User: How does this nanobody sit on its target, a bacterial Rieske domain-containing protein?

Target: MAKFLAVCQLDTFASGTMRNIQIGKKKIVVIRQGDELYALEDRCSHENYPLSDGFLEDGKIACAMHGAEFDLKTGEALALPAYENVKTYIVRMNDGMVEVQVD

Starting nanobody: DVQLVESGGGLVQPGGSLRLSCAASGFTFEENNVGWFRQAPGKEREFIGSIIADFPIPFYAVSEKGRFTISRDNSKNTLYLQMNSLRPEDTAVYYCAARIQINGEYLNYWGQGTLVTVSS

In silico complex, binder last:
């Protein structure tokens, strides 16, 4: 059965920012842009470098090591050198709480 | 207030050199991740390279062929991009970027850019 875990209160999570979290062995970066929330594996698929160290652009994030880019919504690799997508997680707002689905 | 201000762009002949500067205020470069991007006319913004906090060696885009060197001067809170052997394909607006960590959140800032034109 799918389970959501609380991350933070929405009113503490400014638009245009990101937070990394760890749930068990999973490292996840949660990103807010406007009214949208995204959650991605906190790992650049090219170099295993934390994606949360990267540079956030509108709708995408660039890895700090070699500039691999990923779509925030789909995790799709958008620019070389990355070939592999990164995993995404379901994230929601529930009664003012930001929550991420765990398996 | 966090600000990033690029300077040093201009018109340069093919084969020439330029040094771009990015002056930061409101945070220290040494403790944060910083980098250079560029956007050529009609193209998407492209990563050039970065310096990660507390790591002494810059990282460069895989496509970079050694003509550009990134450095920083922490005493001046300034990031540099030395560009040598410039080609017309290097014509672009060059942007400084920073990712800053404040109270467990990561914030991204971009400069307004400085134009480099490589033409005879």
């Amino acid at each position: 059965m799918a389970k959501f875990l609380a991350v933070c209160q929405l009113d503490t999570f400014a638009s245009g920012t990101m937070r990394n979290i760890q749930i068990g062995k999973k490292k996840i970066v949660v990103i807010r842009q406007g009214d949208e929330l995204y959650a991605l594996e906190d790992r650049c698929s090219h170099e295993n470098y934390p994606l949360s160290d990267g540079f956030l652009e509108d709708g995408k994030i660039a890895c700090a090591m070699h500039g691999a880019e990923f779509d925030l919504k789909t995790g799709e690799a958008l620019a070389l050198p990355a070939y592999e997508n990164v995993k995404t997680y379901i994230v929601r707002m529930n009664d003012g709480m930001v929550e991420v689905q765990v398996d | 207030d966090v600000q990033l201000v690029e300077s040093g762009g201009g018109l340069v002949q093919p084969g020439g050199s330029l040094r771009l500067s990015c002056a930061a205020s409101g945070f220290t470069f040494e403790e944060n991740n910083v980098g250079w991007f560029r956007q050529a006319p009609g193209k998407e913004r492209e990563f050039i390279g970065s310096i990660i906090a507390d790591f002494p060696i810059p990282f460069y885009a895989v496509s970079e062929k050694g003509r550009f060197t990134i450095s920083r001067d922490n005493s001046k809170n300034t990031l540099y991009l030395q560009m040598n052997s410039l080609r017309p394909e290097d014509t672009a607006v060059y942007y400084c970027a920073a990712r800053i960590q404040i109270n467990g959140e990561y914030l991204n800032y971009w400069g307004q850019g400085t134009l480099v034109t490589v033409s005879s």

Reply: Binder F37, S50, A97, R99 and N108 surround target F55. In CDR3, R99 and E105 form salt bridges with target D53 and R19, respectively, while CDR2 and framework F47 cover the target loop around M65. Numbering is sequential along each chain. All structures and binding effects here are computational predictions, not measurements.

User: What does A97→M do in the first round?

Reply: Predicted binding is far weaker. The CDR3 alanine rests against target F55, and with methionine no reliable complex emerges, suggesting too little room for a long side chain. The parent sequence, meaning the best design so far, stays the same.

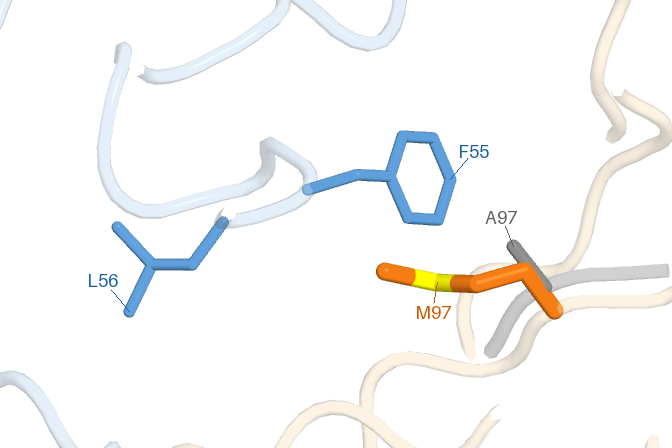
A97→M is shown with the old side chain in gray, the new in orange, and target F55 and L56 in blue. In every panel, a dashed line is a polar contact in that particular model; only those that persist from model to model count as bonds in the text.

User: What about G35→A with N108→D?

Reply: Computed binding goes down sharply. Binder G35 grazes target F55, and N108 hydrogen-bonds to the backbone of target L56. The mutant has no dependable placement. Alanine may crowd the ring, or aspartate may bury a charge, but neither mutation is tested alone.

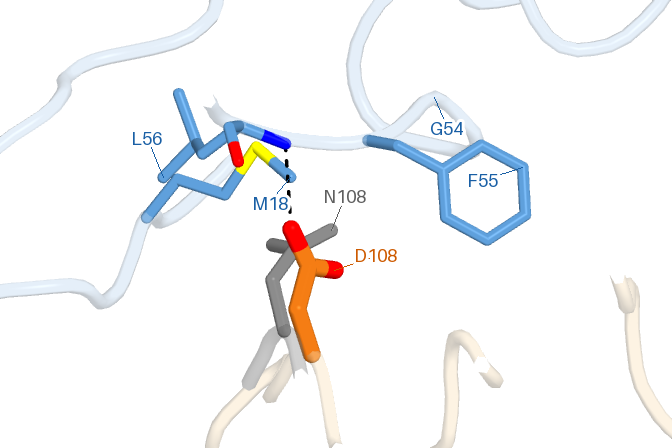
N108→D is shown with target M18, G54, F55 and L56.

User: And R99→Y with Y106→W?

Reply: The pair makes predicted binding much weaker. Besides its salt bridge, R99 hydrogen-bonds to the backbone of target S52, while Y106 lies against target M18, N20 and S52. No convincing bound arrangement remains. Losing the charge or enlarging the ring could each be responsible.

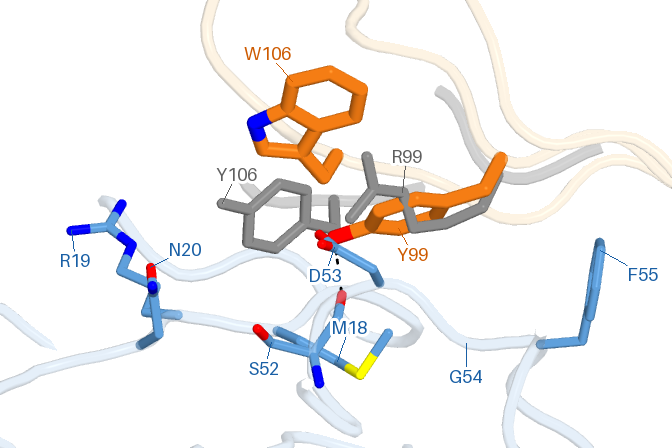
R99→Y and Y106→W appear with target M18, N20, S52, D53 and F55.

User: How do V34→L and E105→D fare together?

Reply: Computed binding goes up, and both enter the parent sequence. CDR1 position 34 still only brushes target F55. The shorter D105 keeps the salt bridge to target R19 but stops packing against it. Binder I52 and Y106 also lose contact with target Y49 and N20, respectively. These contacts do not explain the gain, and neither mutation can take sole credit.

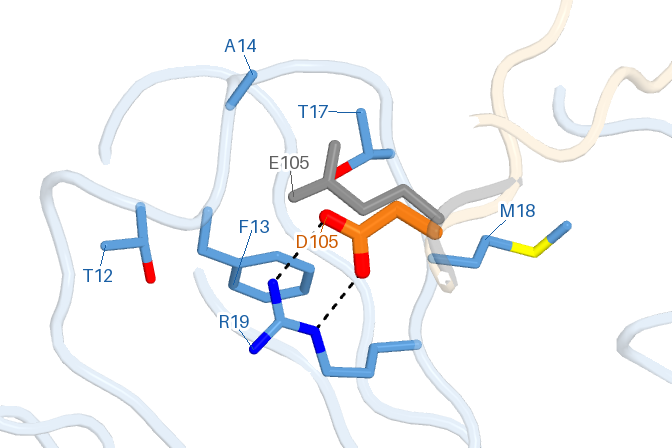
E105→D is shown with target F13, T17, M18 and R19.

User: What happens with I57→T?

Reply: Predicted binding is about the same, so I57 stays. Neither side chain at this CDR2 position touches the target consistently. Binder I52 picks up target Y49 and M65, and the binder's own F55 also meets M65, without evident benefit.

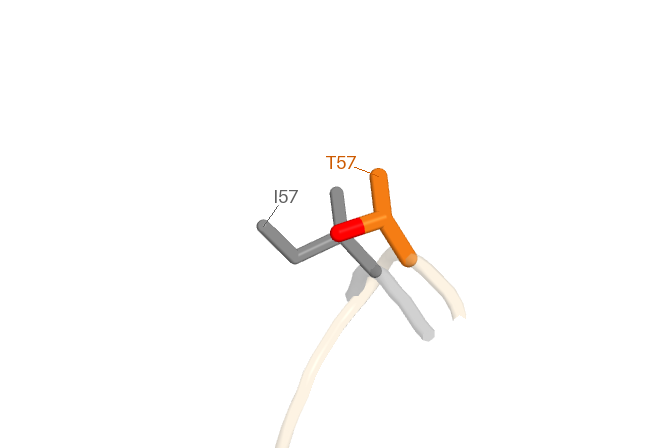
I57→T is shown with no target residue close enough to draw.

User: What does S50→Y do?

Reply: It sends computed binding far down. The CDR2 serine fits against target F55 and hydrogen-bonds to the backbone of target A64. Tyrosine yields no trustworthy complex, probably because its ring is too large to put a hydroxyl in the same place.

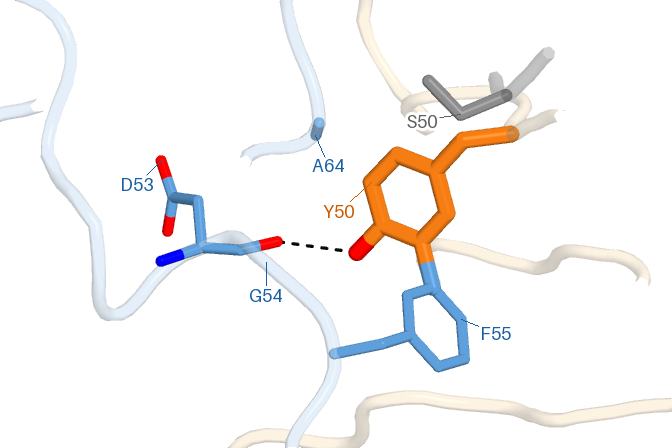
S50→Y appears with target D53, G54, F55 and A64.

User: And G35→Y?

Reply: Predicted binding is much weaker. Glycine, which has no side chain, already skims target F55, and the tyrosine variant cannot be placed reliably. A clash is the likely reason.

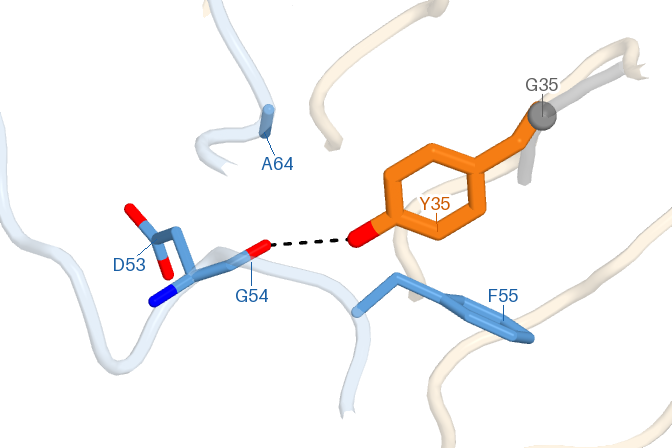
G35→Y is shown with target D53, G54, F55 and A64.

User: How does the round with S50→I go?

Reply: Computed binding goes down steeply. Isoleucine touches target F55 and A64 but cannot make serine's hydrogen bond. Binder I52 also loses target A64, and binder R99 loses target F55. Together with the tyrosine result, this suggests the site needs a small hydrogen-bonding residue.

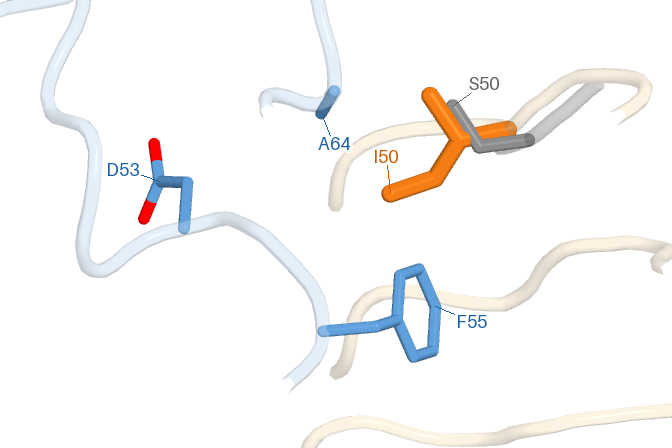
S50→I appears with target D53, F55 and A64.

User: What about N108→T?

Reply: Predicted binding is stronger, and T108 joins the parent sequence. Like asparagine, threonine contacts target F55 and L56 and hydrogen-bonds to the L56 backbone. Its compact, branched shape may fit this strand better. Relative to the parent, binder W110 gains a hydrogen bond to that backbone and D105 gains packing against target T17 and R19, although R99 loses target M18 and Y106 loses target S52.

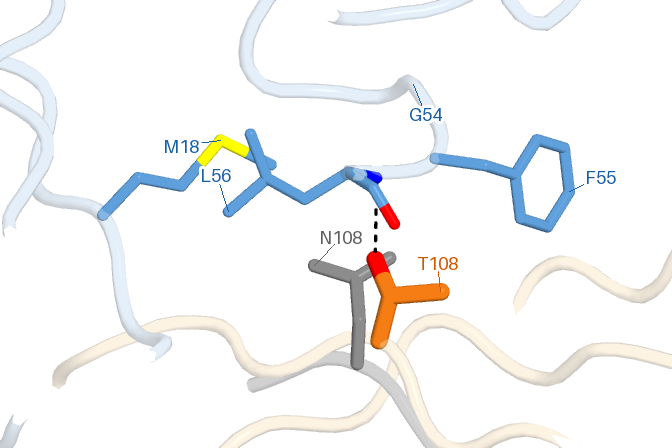
N108→T is shown with target M18, G54, F55 and L56.

User: What comes of L107→V?

Reply: Computed binding holds roughly level, and L107 is retained. Leucine lies against target G16 and T17, which the shorter valine scarcely reaches, so this packing seems to contribute little.

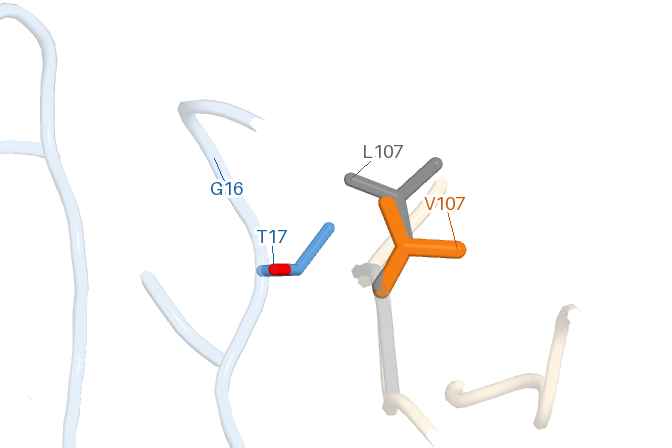
L107→V appears with target G16 and T17.

User: And A97→H?

Reply: With histidine, predicted binding is far weaker. Alanine's contact with target F55 gives way to a complex with no well-defined arrangement. Flexible methionine and polar, aromatic histidine fare alike, which points to size as the problem.

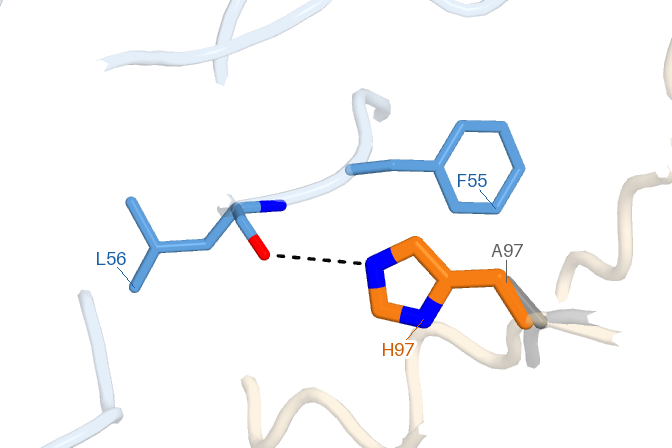
A97→H is shown with target F55 and L56.

User: What does F59→V change?

Reply: Computed binding barely moves, and the parent sequence keeps F59. Both side chains touch target M65, so that contact apparently needs no aromatic ring. Elsewhere, binder I52 gains target Y49 and M65, while binder V62 loses target P81.

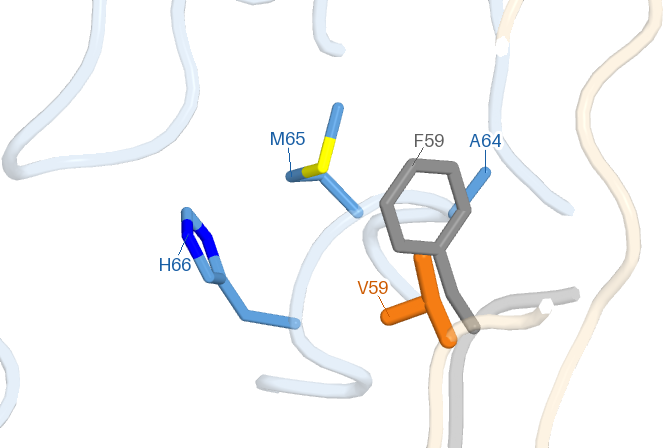
F59→V appears with target A64, M65 and H66.

User: How about L34→N with F59→A?

Reply: Predicted binding is essentially unchanged, and neither mutation is carried forward. Asparagine grazes target F55 as leucine does, and even alanine reaches target M65. Both positions appear tolerant, though opposing effects could cancel.

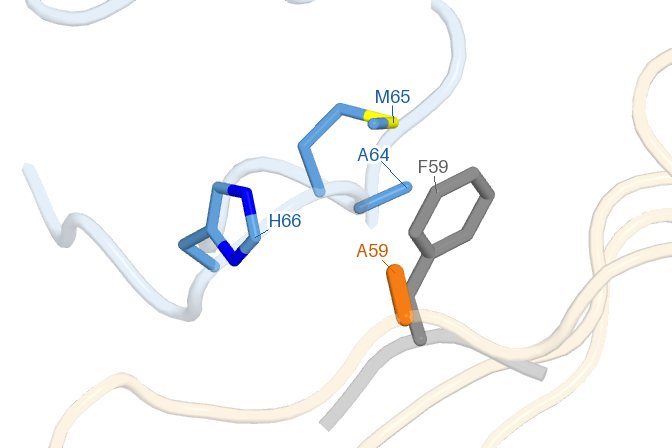
F59→A is shown with target A64, M65 and H66.

User: What happens with T108→L?

Reply: Computed binding goes down a long way. Leucine still contacts target F55 and L56, but the hydrogen bonds from binder positions 108 and 110 to the L56 backbone disappear. Binder D105 also loses packing against target R19, while R99 regains target M18. Hydrophobic contact probably cannot compensate for leaving backbone groups without partners.

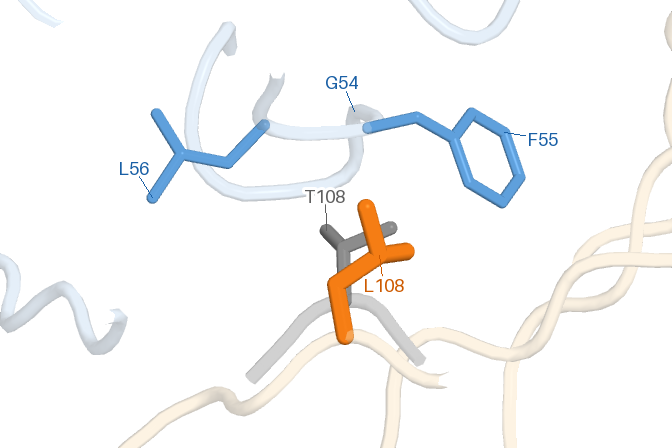
T108→L appears with target G54, F55 and L56.

User: And L34→D?

Reply: Predicted binding stays about where it is, so L34 remains. Either residue makes only glancing contact with target F55. Tolerance of even a charge suggests this side chain matters little to the interface.

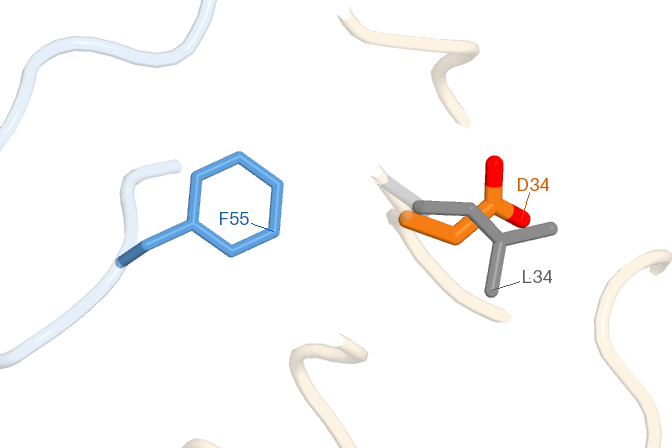
L34→D is shown with target F55.

User: What does P58→I do?

Reply: Computed binding goes up, and I58 enters the parent sequence. Neither residue holds a lasting target contact, but neighboring F59 now reaches target Y49. Removing proline's backbone constraint may let CDR2 settle differently, although the contacts do not establish that.

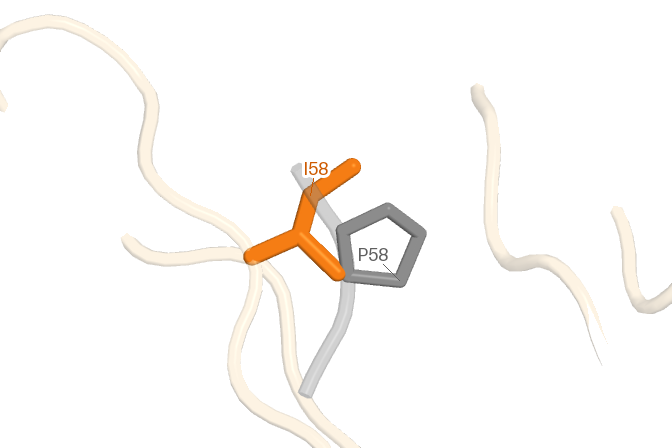
P58→I is shown with no target residue near enough to draw.

User: Which design is best overall?

Reply: The one carrying V34→L, P58→I, E105→D and N108→T. Its predicted binding is far stronger than the starting design's, and its interface is modelled with confidence.

Final nanobody: DVQLVESGGGLVQPGGSLRLSCAASGFTFEENNLGWFRQAPGKEREFIGSIIADFPIIFYAVSEKGRFTISRDNSKNTLYLQMNSLRPEDTAVYYCAARIQINGDYLTYWGQGTLVTVSS

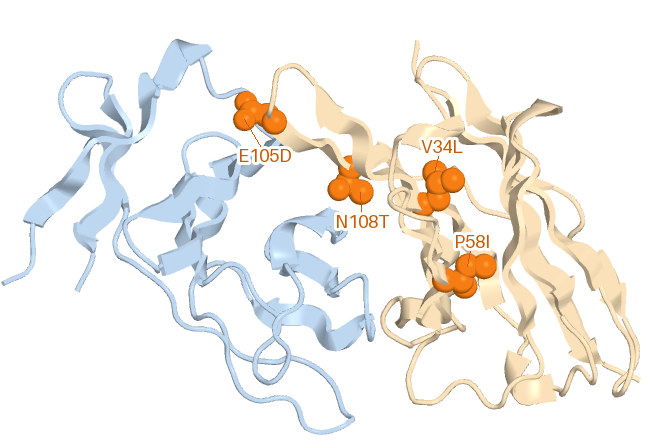
The whole final complex shows the target in pale blue, the binder in pale orange, and side chains that differ from the start as orange spheres.

User: What does this target want from a binder?

Reply: The predictions favor a close fit around target F55, with small residues at binder G35, S50 and A97 and aromatic packing from F37 and W110. They also favor compact hydroxyl side chains that bond to the target backbone: S50 to target A64 and T108 to target L56.

Complementary charges surround this core. Binder R99 pairs with target D53 and binder D105 with target R19, while framework E44 and R45 meet target K60 and E57, though no round isolates these pairs. Isoleucine is preferred to proline at binder position 58, and positions 34, 57, 59 and 107 tolerate the replacements tried.

The predictions argue against bulk at binder positions 35, 50 and 97, purely hydrophobic side chains at 50 or 108, and the combinations G35→A with N108→D and R99→Y with Y106→W.